# Fitting a minibinder to a pyridoxamine kinase family protein

A cysteine at the end of a helix, just ahead of a glycine-rich turn, marks the site on this target, a pyridoxamine kinase/phosphomethylpyrimidine kinase domain-containing protein from Halomonadaceae. The binder is a helical miniprotein of 92 residues.

Target sequence: MRQPLPPVVLVLAGHDPTGGAGLVADSEAIAACGGWAVTIPTALTVQNCHNVTRVIPVDPTVMRQMAEVLSEMQVAAIKIGLLADEATLRAAEQIIRRFPGVPVVADPVFGRAELSYPHPRYVNYLLIVYYHLWIS

Starting binder: GERRRDRRRELRFAFAFALSHAAAAVLMFLAARFAGRRVDERELERRGMRFLERRLRFQFPGISDRDIDAALRVFERKFDRSSRPARRAFRR

Computed backbone of the complex, before any changes:
Amino acid sequence: MRQPLPPVVLVLAGHDPTGGAGLVADSEAIAACGGWAVTIPTALTVQNCHNVTRVIPVDPTVMRQMAEVLSEMQVAAIKIGLLADEATLRAAEQIIRRFPGVPVVADPVFGRAELSYPHPRYVNYLLIVYYHLWIS
Amino acid sequence: GERRRDRRRELRFAFAFALSHAAAAVLMFLAARFAGRRVDERELERRGMRFLERRLRFQFPGISDRDIDAALRVFERKFDRSSRPARRAFRR
């Protein structure tokens, strides 16, 4: 008898080439916990464990196109990681709205002194979205 | 000195790593409940903690067992704090 399909978790995050954070780390952690990750990259980064030297935002049109590909999937939760700029923040917001009622967890980068969030003023917006969905 | 500063920096990175992994476990708890499935919360926590320990040893080769235990406690606290509100939200 086949096992039931795992719950699908949508990850919106940056790519960390080391696999220590971002899309790959999130996907592996979700898989370890019995889930299936689907991903929309928000940024490409040039980084290691100590330094981030470059953050290249992904084209928000491409982000939305990826979300359209995933629109028929039964997404059961959404994880928000690094958002590279205002445009990718707005695209992520639009994408979240395509999955009404789905719980959203934001993972803000407050405690990573070596990894700077390029647009820190948008962190407060993510926390508000997180708290709204979390407490609802 | 420099060794103490390096350890403090590494430990903060390890704690951030632990918080990110706890978020993945919370995501799975939420995803299972949203999909109408029973979820064994203790099994999720155990899976997440085992995976986190493996990743900490790989990512930080010189990390001490004491620092791993501290990071696992960070994971545990975050998971417990996050799963309680989610449980209440789905009771309605």
């Amino acid at each position: 008898m086949r096992q039931p399909l795992p719950p699908v978790v949508l990850v919106l995050a940056g790519h960390d080439p080391t696999g220590g954070a971002g899309l790959v780390a999130d996907s592996e952690a979700i898989a370890a916990c019995g889930g299936w990750a689907v991903t929309i990259p928000t940024a490409l980064t040039v980084q290691n464990c100590h330094n981030v030297t470059r953050v290249i935002p992904v084209d928000p049109t491409v982000m939305r196109q990826m979300a359209e590909v995933l629109s028929e999937m039964q997404v059961a939760a959404i994880k928000i990681g690094l958002l590279a700029d205002e445009a990718t923040l707005r695209a992520a917001e639009q994408i979240i709205r395509r999955f009404p009622g789905v719980p959203v967890v934001a993972d803000p980068v407050f405690g990573r002194a070596e990894l700077s969030y390029p647009h820190p003023r948008y962190v407060n917006y993510l926390l508000i979205v997180y708290y709204h969905l979390w407490i609802s | 000195g420099e060794r103490r500063r390096d350890r403090r920096r590494e430990l903060r990175f390890a704690f951030a790593f632990a918080l990110s992994h706890a978020a993945a476990a919370v995501l799975m708890f939420l995803a299972a409940r949203f999909a109408g499935r029973r979820v064994d919360e203790r099994e999720l926590e155990r899976r997440g903690m085992r995976f986190l320990e493996r990743r900490l040893r790989f990512q930080f080769p010189g990390i001490s067992d004491r620092d791993i235990d501290a990071a696992l406690r960070v994971f545990e606290r975050k998971f417990d704090r996050s799963s309680r509100p989610a449980r209440r939200a789905f009771r309605r």

Every structure here is modelled, and the effect of each change is inferred from computation rather than measured. All changes are in the binder. Each candidate is built on the running best, initially the starting binder, and compared with it.

## Arginine 12 to glutamate, alanine 24 to glutamate

What do two new acids in the first helix do? Together they are predicted to be harmless, with no gain. Position 12 has no steady contact either way. Ala24 rests against target Ala29, while Glu24 adds a salt bridge to target Lys79 but also sits against target Asp26, so attraction and repulsion may cancel. The starting binder stays.

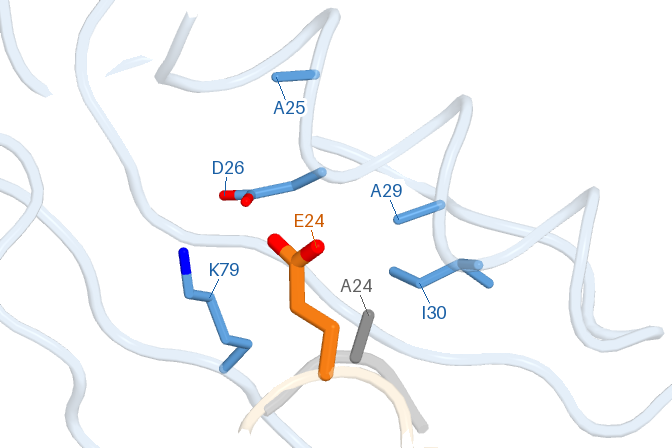
Alanine 24 to glutamate near target Asp26, Ala29 and Lys79, with the old side chain gray, the new one orange and target residues blue. These views use one predicted model apiece and draw its polar contacts as dashes; the text follows the consensus of the predictions, so the two can differ.

## Glutamate 10 to aspartate, alanine 32 to tyrosine

How does the first helix take a shorter acid and a new ring? The pair is expected to enhance affinity greatly and becomes the running best. Neither residue at position 10 holds a steady contact. Ala32 only grazes target Pro7, whereas Tyr32 lies against it and hydrogen-bonds to the backbone of target Gly34. That makes tyrosine the likelier contributor, though this candidate cannot separate the two.

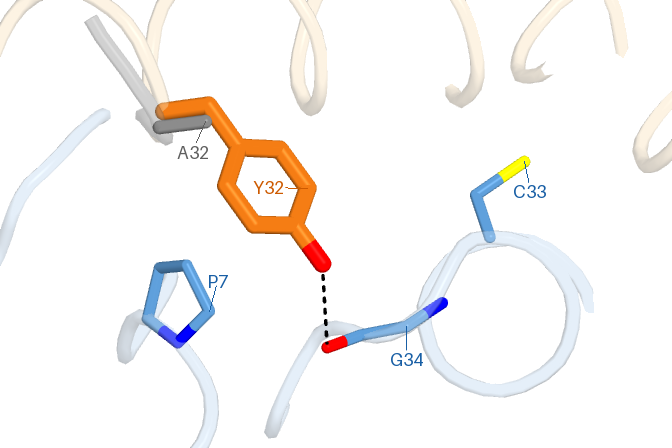
Alanine 32 to tyrosine beside target Pro7, Cys33 and Gly34.

## Alanine 31 to arginine, arginine 37 to valine, phenylalanine 51 to arginine, arginine 55 to aspartate

What if charges are rearranged across the first two helices and their connecting loop? Computed binding goes down sharply, and the candidate is dropped. It has no reliable placement, so only the old contacts offer clues. Ala31 sits against target Ala76, Arg37 hydrogen-bonds to the target's Leu5 backbone, Phe51 covers target Glu28, Ala29 and Ala32, and Arg55 pairs with that same glutamate. Any of the four changes could be responsible.

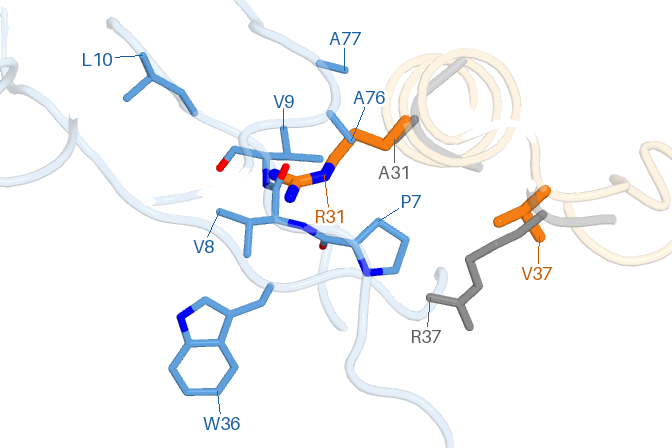
Alanine 31 to arginine and arginine 37 to valine, laid onto the earlier pose near target Pro7, Val9 and Ala76.

## Arginine 9 to alanine, tyrosine 32 to arginine, phenylalanine 51 to leucine, serine 82 to leucine

How does this set, spanning all three helices, fare? It is predicted to be very damaging and is discarded. Arg32 only brushes the target's Pro7, Cys33 and Gly34, losing the tyrosine's packing and hydrogen bond. Leu51 keeps target Glu28 and Ala29 but loses target Ala32. Positions 9 and 82 contribute little contact before or after. Losing the tyrosine is a plausible cause, but it is not isolated.

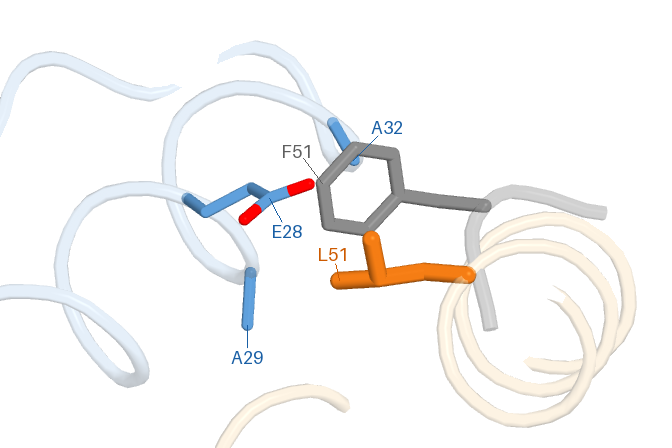
Phenylalanine 51 to leucine beside target Glu28, Ala29 and Ala32.

## Leucine 27 to isoleucine, phenylalanine 51 to tyrosine

What comes of a similar side chain in each of the first two helices? Computed binding holds level, so the running best stays. Ile27 keeps target Val9, Lys79 and Val105 but gives up target Ile30, Ala77 and Ile78. Tyr51 retains the ring's packing and adds a hydrogen bond to target Glu28. The effects may offset, or both may be small.

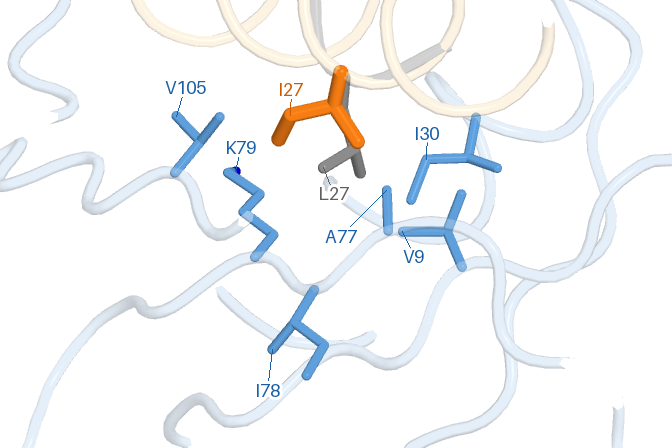
Leucine 27 to isoleucine among target Val9, Ile30, Lys79 and Val105.

## Phenylalanine 13 to tyrosine, lysine 78 to asparagine

What do a hydroxyl in the first helix and an amide in the third bring? They are predicted to be tolerated, without advantage, and are not kept. Tyr13 lies against target Cys49 and His50, as phenylalanine does, and adds hydrogen bonds to their backbone, which may merely replace bonds to water. Position 78 has no steady contact in either form.

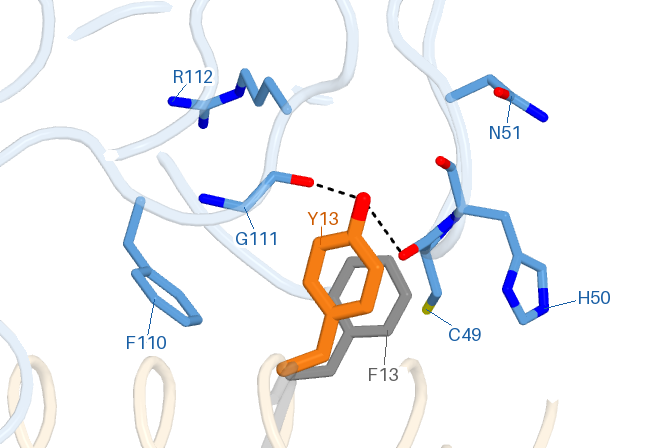
Phenylalanine 13 to tyrosine near target Cys49 and His50, with the old binder laid onto the new pose.

## Alanine 31 to phenylalanine

What happens when this first-helix methyl group becomes a ring? The change is expected to reduce affinity drastically and is rejected. Ala31 nestles against target Ala76, but with Phe31 the binder finds no dependable pose. Since both side chains are nonpolar, lack of room is the likely problem.

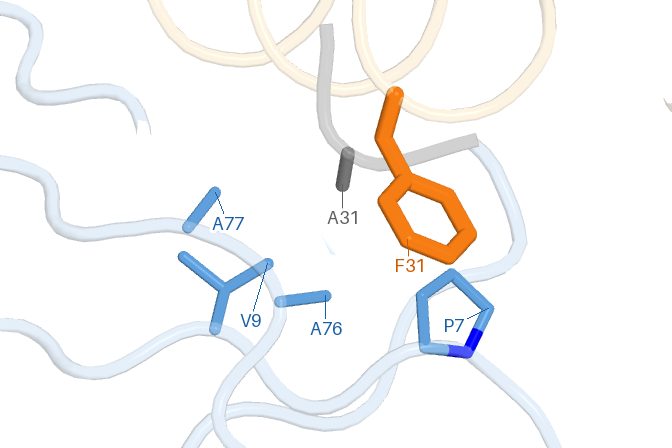
Alanine 31 to phenylalanine near target Pro7, Val9 and Ala76.

## Leucine 44 to isoleucine

Does the position of a branch matter in the second helix? The change is computed to be favorable and gives a new running best. Both isomers press on target Cys33, and binder Met28 now also reaches target Val9. A subtle repacking is possible, but the contacts do not really explain the gain.

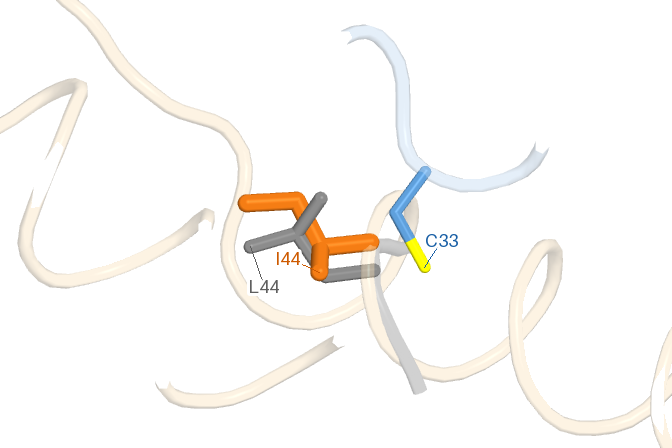
Leucine 44 to isoleucine beside target Cys33.

## Alanine 16 to glutamate, alanine 31 to histidine

How do polar replacements for two first-helix alanines behave? They are predicted to be severely harmful and are dropped. Previously Ala16 skims target Phe110 and Ala31 meets target Ala76; now the complex cannot be placed with confidence. Crowding at position 31 would fit the phenylalanine result, though Glu16 may contribute.

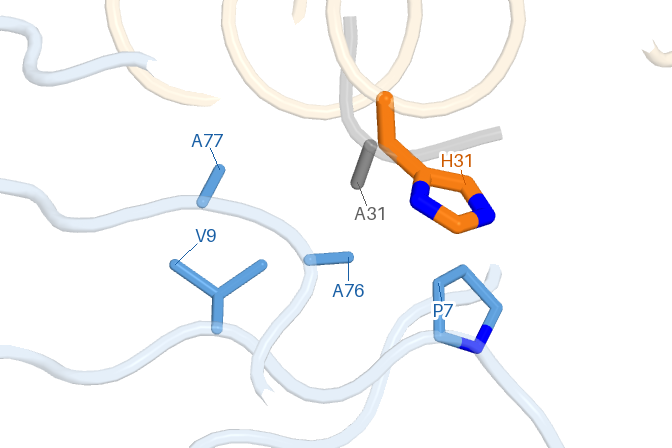
Alanine 31 to histidine near target Pro7, Val9 and Ala76.

## Lysine 78 to glutamate

What does reversing a charge in the third helix do? Computed binding is essentially unchanged, and the running best stands. Neither side chain steadily touches the target, which probably explains the indifference. A new contact between binder Ala89 and target Trp134 brings no evident benefit.

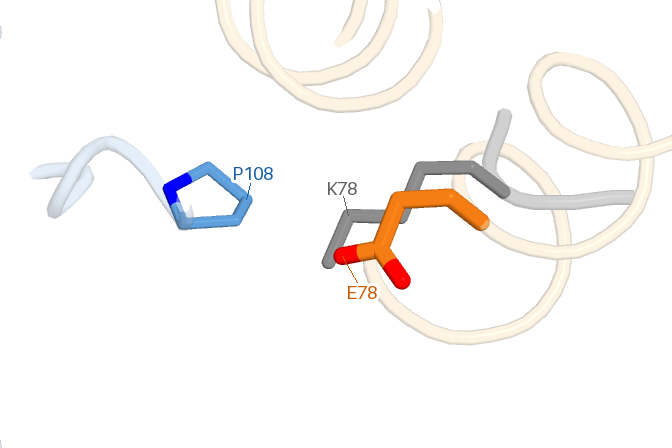
Lysine 78 to glutamate near target Pro108.

## Tyrosine 32 to glycine

What if this first-helix side chain is removed altogether? Computed binding falls steeply, so tyrosine stays. Gly32 hardly reaches target Pro7 and lacks the hydrogen bond to target Gly34, while binder Leu27 loses target Ile30, Ala77 and Ile78. This lone change supports an anchoring role for tyrosine, although glycine may also loosen the helix.

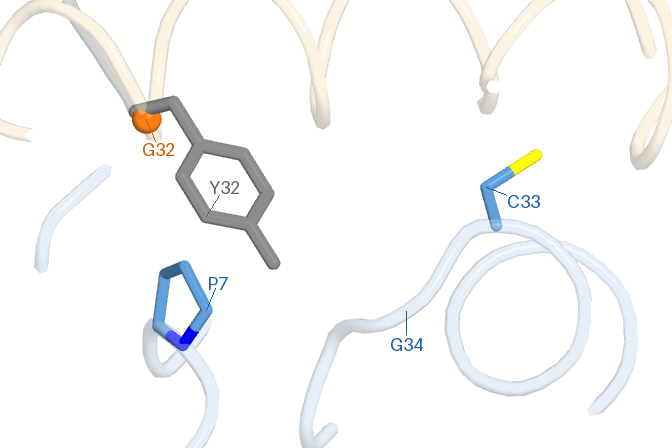
Tyrosine 32 to glycine beside target Pro7, Cys33 and Gly34.

## Leucine 27 to methionine, alanine 31 to glutamine

How do flexible side chains on neighboring turns of the first helix fare? The pair is computed to be highly unfavorable and is discarded. Leu27 normally fills a patch around target Val9 and Val105, with Ala31 against target Ala76, but no trustworthy pose remains. Met27 cannot be cleared, yet every larger residue tried at position 31 accompanies this collapse.

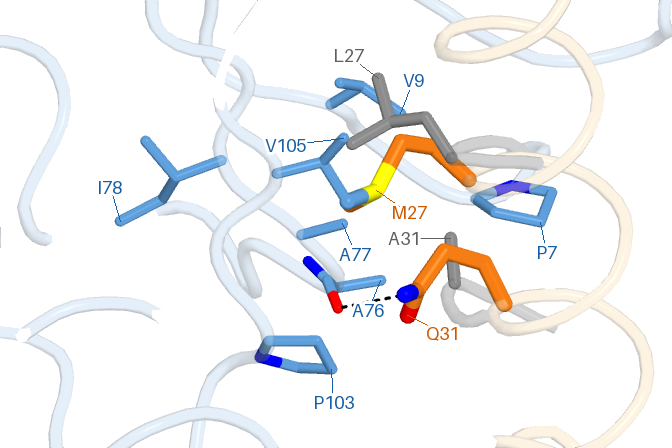
Leucine 27 to methionine and alanine 31 to glutamine near target Val9, Ala76 and Val105.

## Aspartate 6 to arginine, leucine 27 to threonine, phenylalanine 51 to leucine, glutamine 59 to leucine

What do these changes in the first two helices add up to? They are predicted to be advantageous, and all four enter the running best. Thr27 keeps target Val9, Ala77, Lys79 and Val105 while losing target Ile30 and Ile78. Leu51 covers the same target residues as phenylalanine. Leu59 settles against target Gly20 and Cys49, which glutamine only grazes, and position 6 makes no steady contact. The added nonpolar packing may help, but no single change can take the credit.

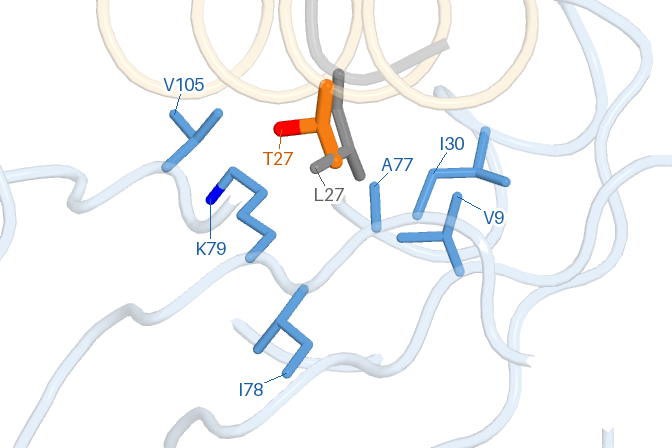
Leucine 27 to threonine among target Val9, Ala77, Lys79 and Val105.

## Phenylalanine 17 to methionine, alanine 23 to threonine, phenylalanine 34 to tyrosine, arginine 55 to asparagine

How do three first-helix changes combine with one in the second helix? The set is predicted to be harmless overall and is not adopted. Met17 still meets target Gly20, Thr23 adds target Lys79 to its contact with target Asp107, and Tyr34 keeps the ring's place by target Ala76 and Pro103. Asn55 forfeits both the salt bridge to target Glu28 and the hydrogen bond to target Gly19, so those appear dispensable or compensated.

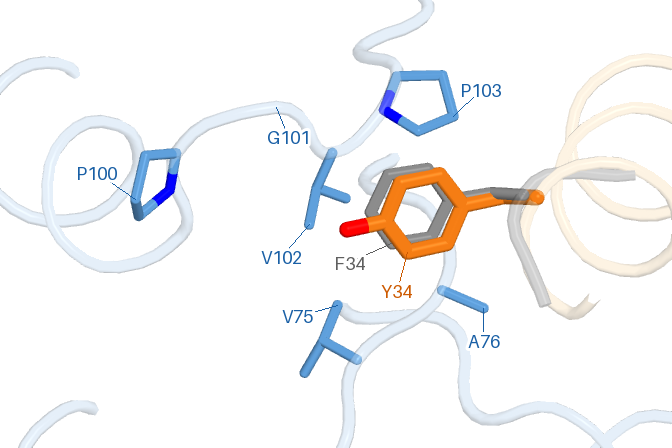
Phenylalanine 34 to tyrosine beside target Ala76, Gly101, Val102 and Pro103.

## Phenylalanine 17 to methionine, lysine 78 to glutamate

What happens when these changes in the first and third helices meet? Computed binding goes up, making this the running best. Met17 eases away from target Gly20, which binder Phe13 now touches. Unlike the lysine, Glu78 rests on target Pro108, as do binder Leu19 and Ala23, while binder Thr27 loses target Lys79. Both changes appeared in earlier neutral candidates, so the gain may depend on their pairing or on the updated background.

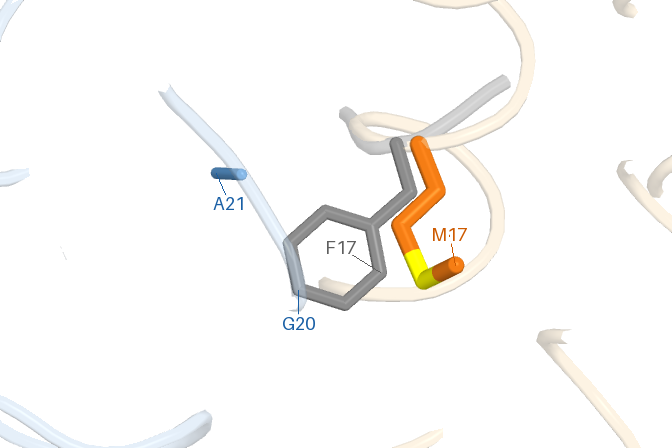
Phenylalanine 17 to methionine beside target Gly20 and Ala21.

## Leucine 30 to alanine, alanine 86 to valine

What follows from trimming the first helix and adding bulk to the third? The pair is predicted to be tolerated, with no improvement, and is set aside. Ala30 still reaches target Pro103, suggesting that leucine's length is unnecessary. Position 86 has no steady contact before or after.

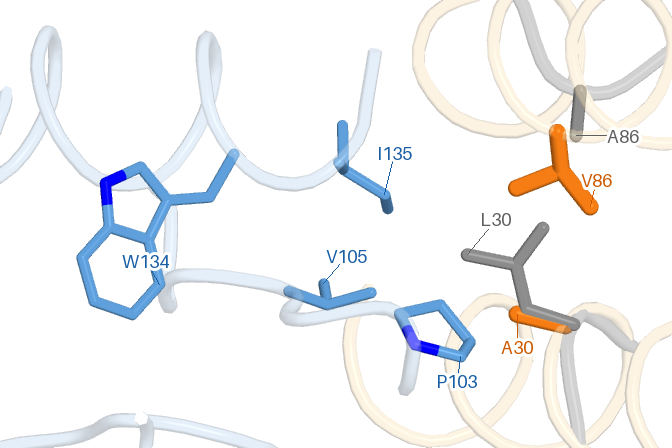
Leucine 30 to alanine and alanine 86 to valine near target Pro103, Val105 and Trp134.

## Alanine 25 to tyrosine

What does a ring do at this first-helix position? It is expected to reduce affinity and is not kept. Ala25 only skims target Cys33, whereas Tyr25 lies against it and target Ala29. However, binder Thr27 loses target Val9, and binder Tyr32 loses its hydrogen bond to target Gly34. The ring seems to buy local contact by displacing the helix.

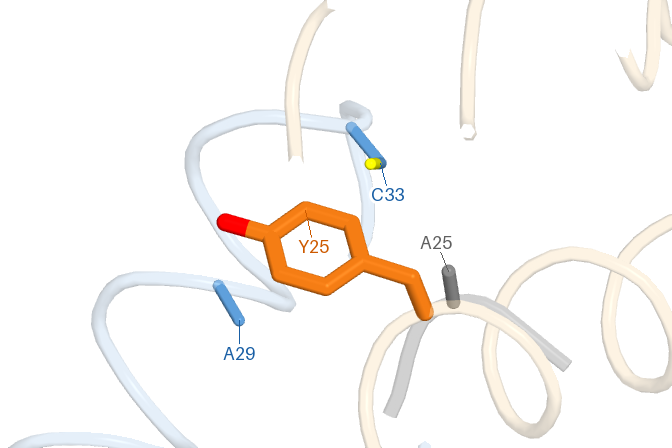
Alanine 25 to tyrosine beside target Ala29 and Cys33.

## Arginine 9 to alanine, serine 82 to glutamine

How do a shorter first-helix residue and a longer third-helix one fare? Computed binding barely moves, leaving the running best in place. Ala9 touches target His50 as arginine does. Gln82 brushes target Val105, Ala106 and Pro108, where serine has no steady contact, and binder Leu19 loses that proline.

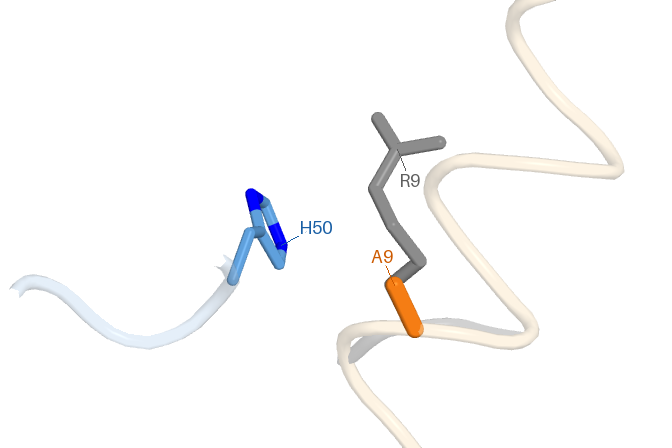
Arginine 9 to alanine beside target His50.

## Serine 82 to glutamine

What does this third-helix change do alone? It is predicted to be harmless but no help, and is not kept. The same light contacts appear, and binder Leu19 again loses target Pro108. The matching outcomes suggest that the arginine at position 9 matters little.

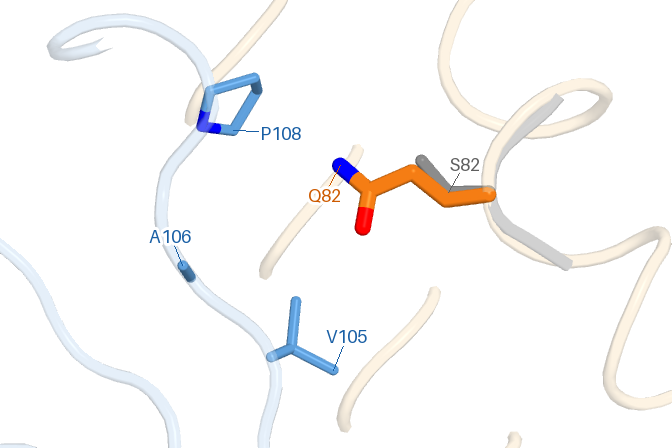
Serine 82 to glutamine near target Val105, Ala106 and Pro108.

## The resulting design

The overall best is the candidate that adds Met17 and Glu78, and it also carries Arg6, Asp10, Thr27, Tyr32, Ile44, Leu51 and Leu59. Its modelled interface is confident, and it is predicted to bind far better than the starting binder.

Final binder: GERRRRRRRDLRFAFAMALSHAAAAVTMFLAYRFAGRRVDEREIERRGMRLLERRLRFLFPGISDRDIDAALRVFEREFDRSSRPARRAFRR

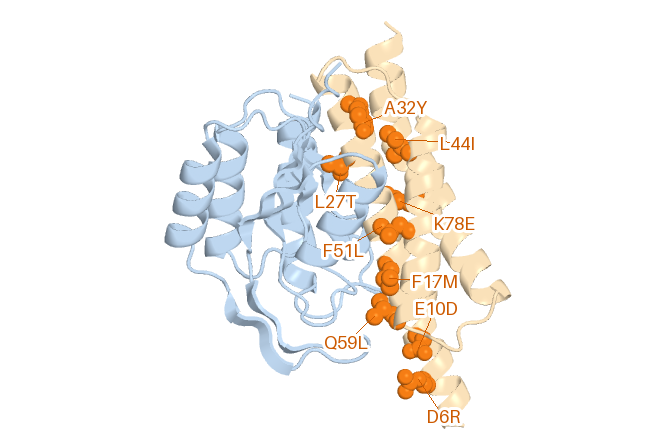
The whole final complex, with the target pale blue, the binder pale orange and side chains that differ from the start as orange spheres.

## What this target wants from a binder

The predictions favor a first helix seated closely against the target, with alanine at binder position 31 facing target Ala76 and tyrosine at 32 reaching target Pro7 and the Gly34 backbone. Around them, binder Met28 covers target Pro7, Ile30 and Cys33, while position 34 holds an aromatic ring by target Pro103. Position 27, over target Val9 and Val105, accepts leucine, isoleucine or threonine in the combinations tried.

In the second helix, the predictions favor isoleucine at 44 against target Cys33 and accept leucine or an aromatic ring at 51. Leu59, Met17 and Glu78 are supported only in combination with other changes.

They argue against enlarging Ala31, putting a ring at 25 or stripping away Tyr32. Extra hydrogen bonds or salt bridges from binder positions 13, 24 and 51 bring no net predicted gain in these candidates, so close fit appears to matter more than added polar contacts.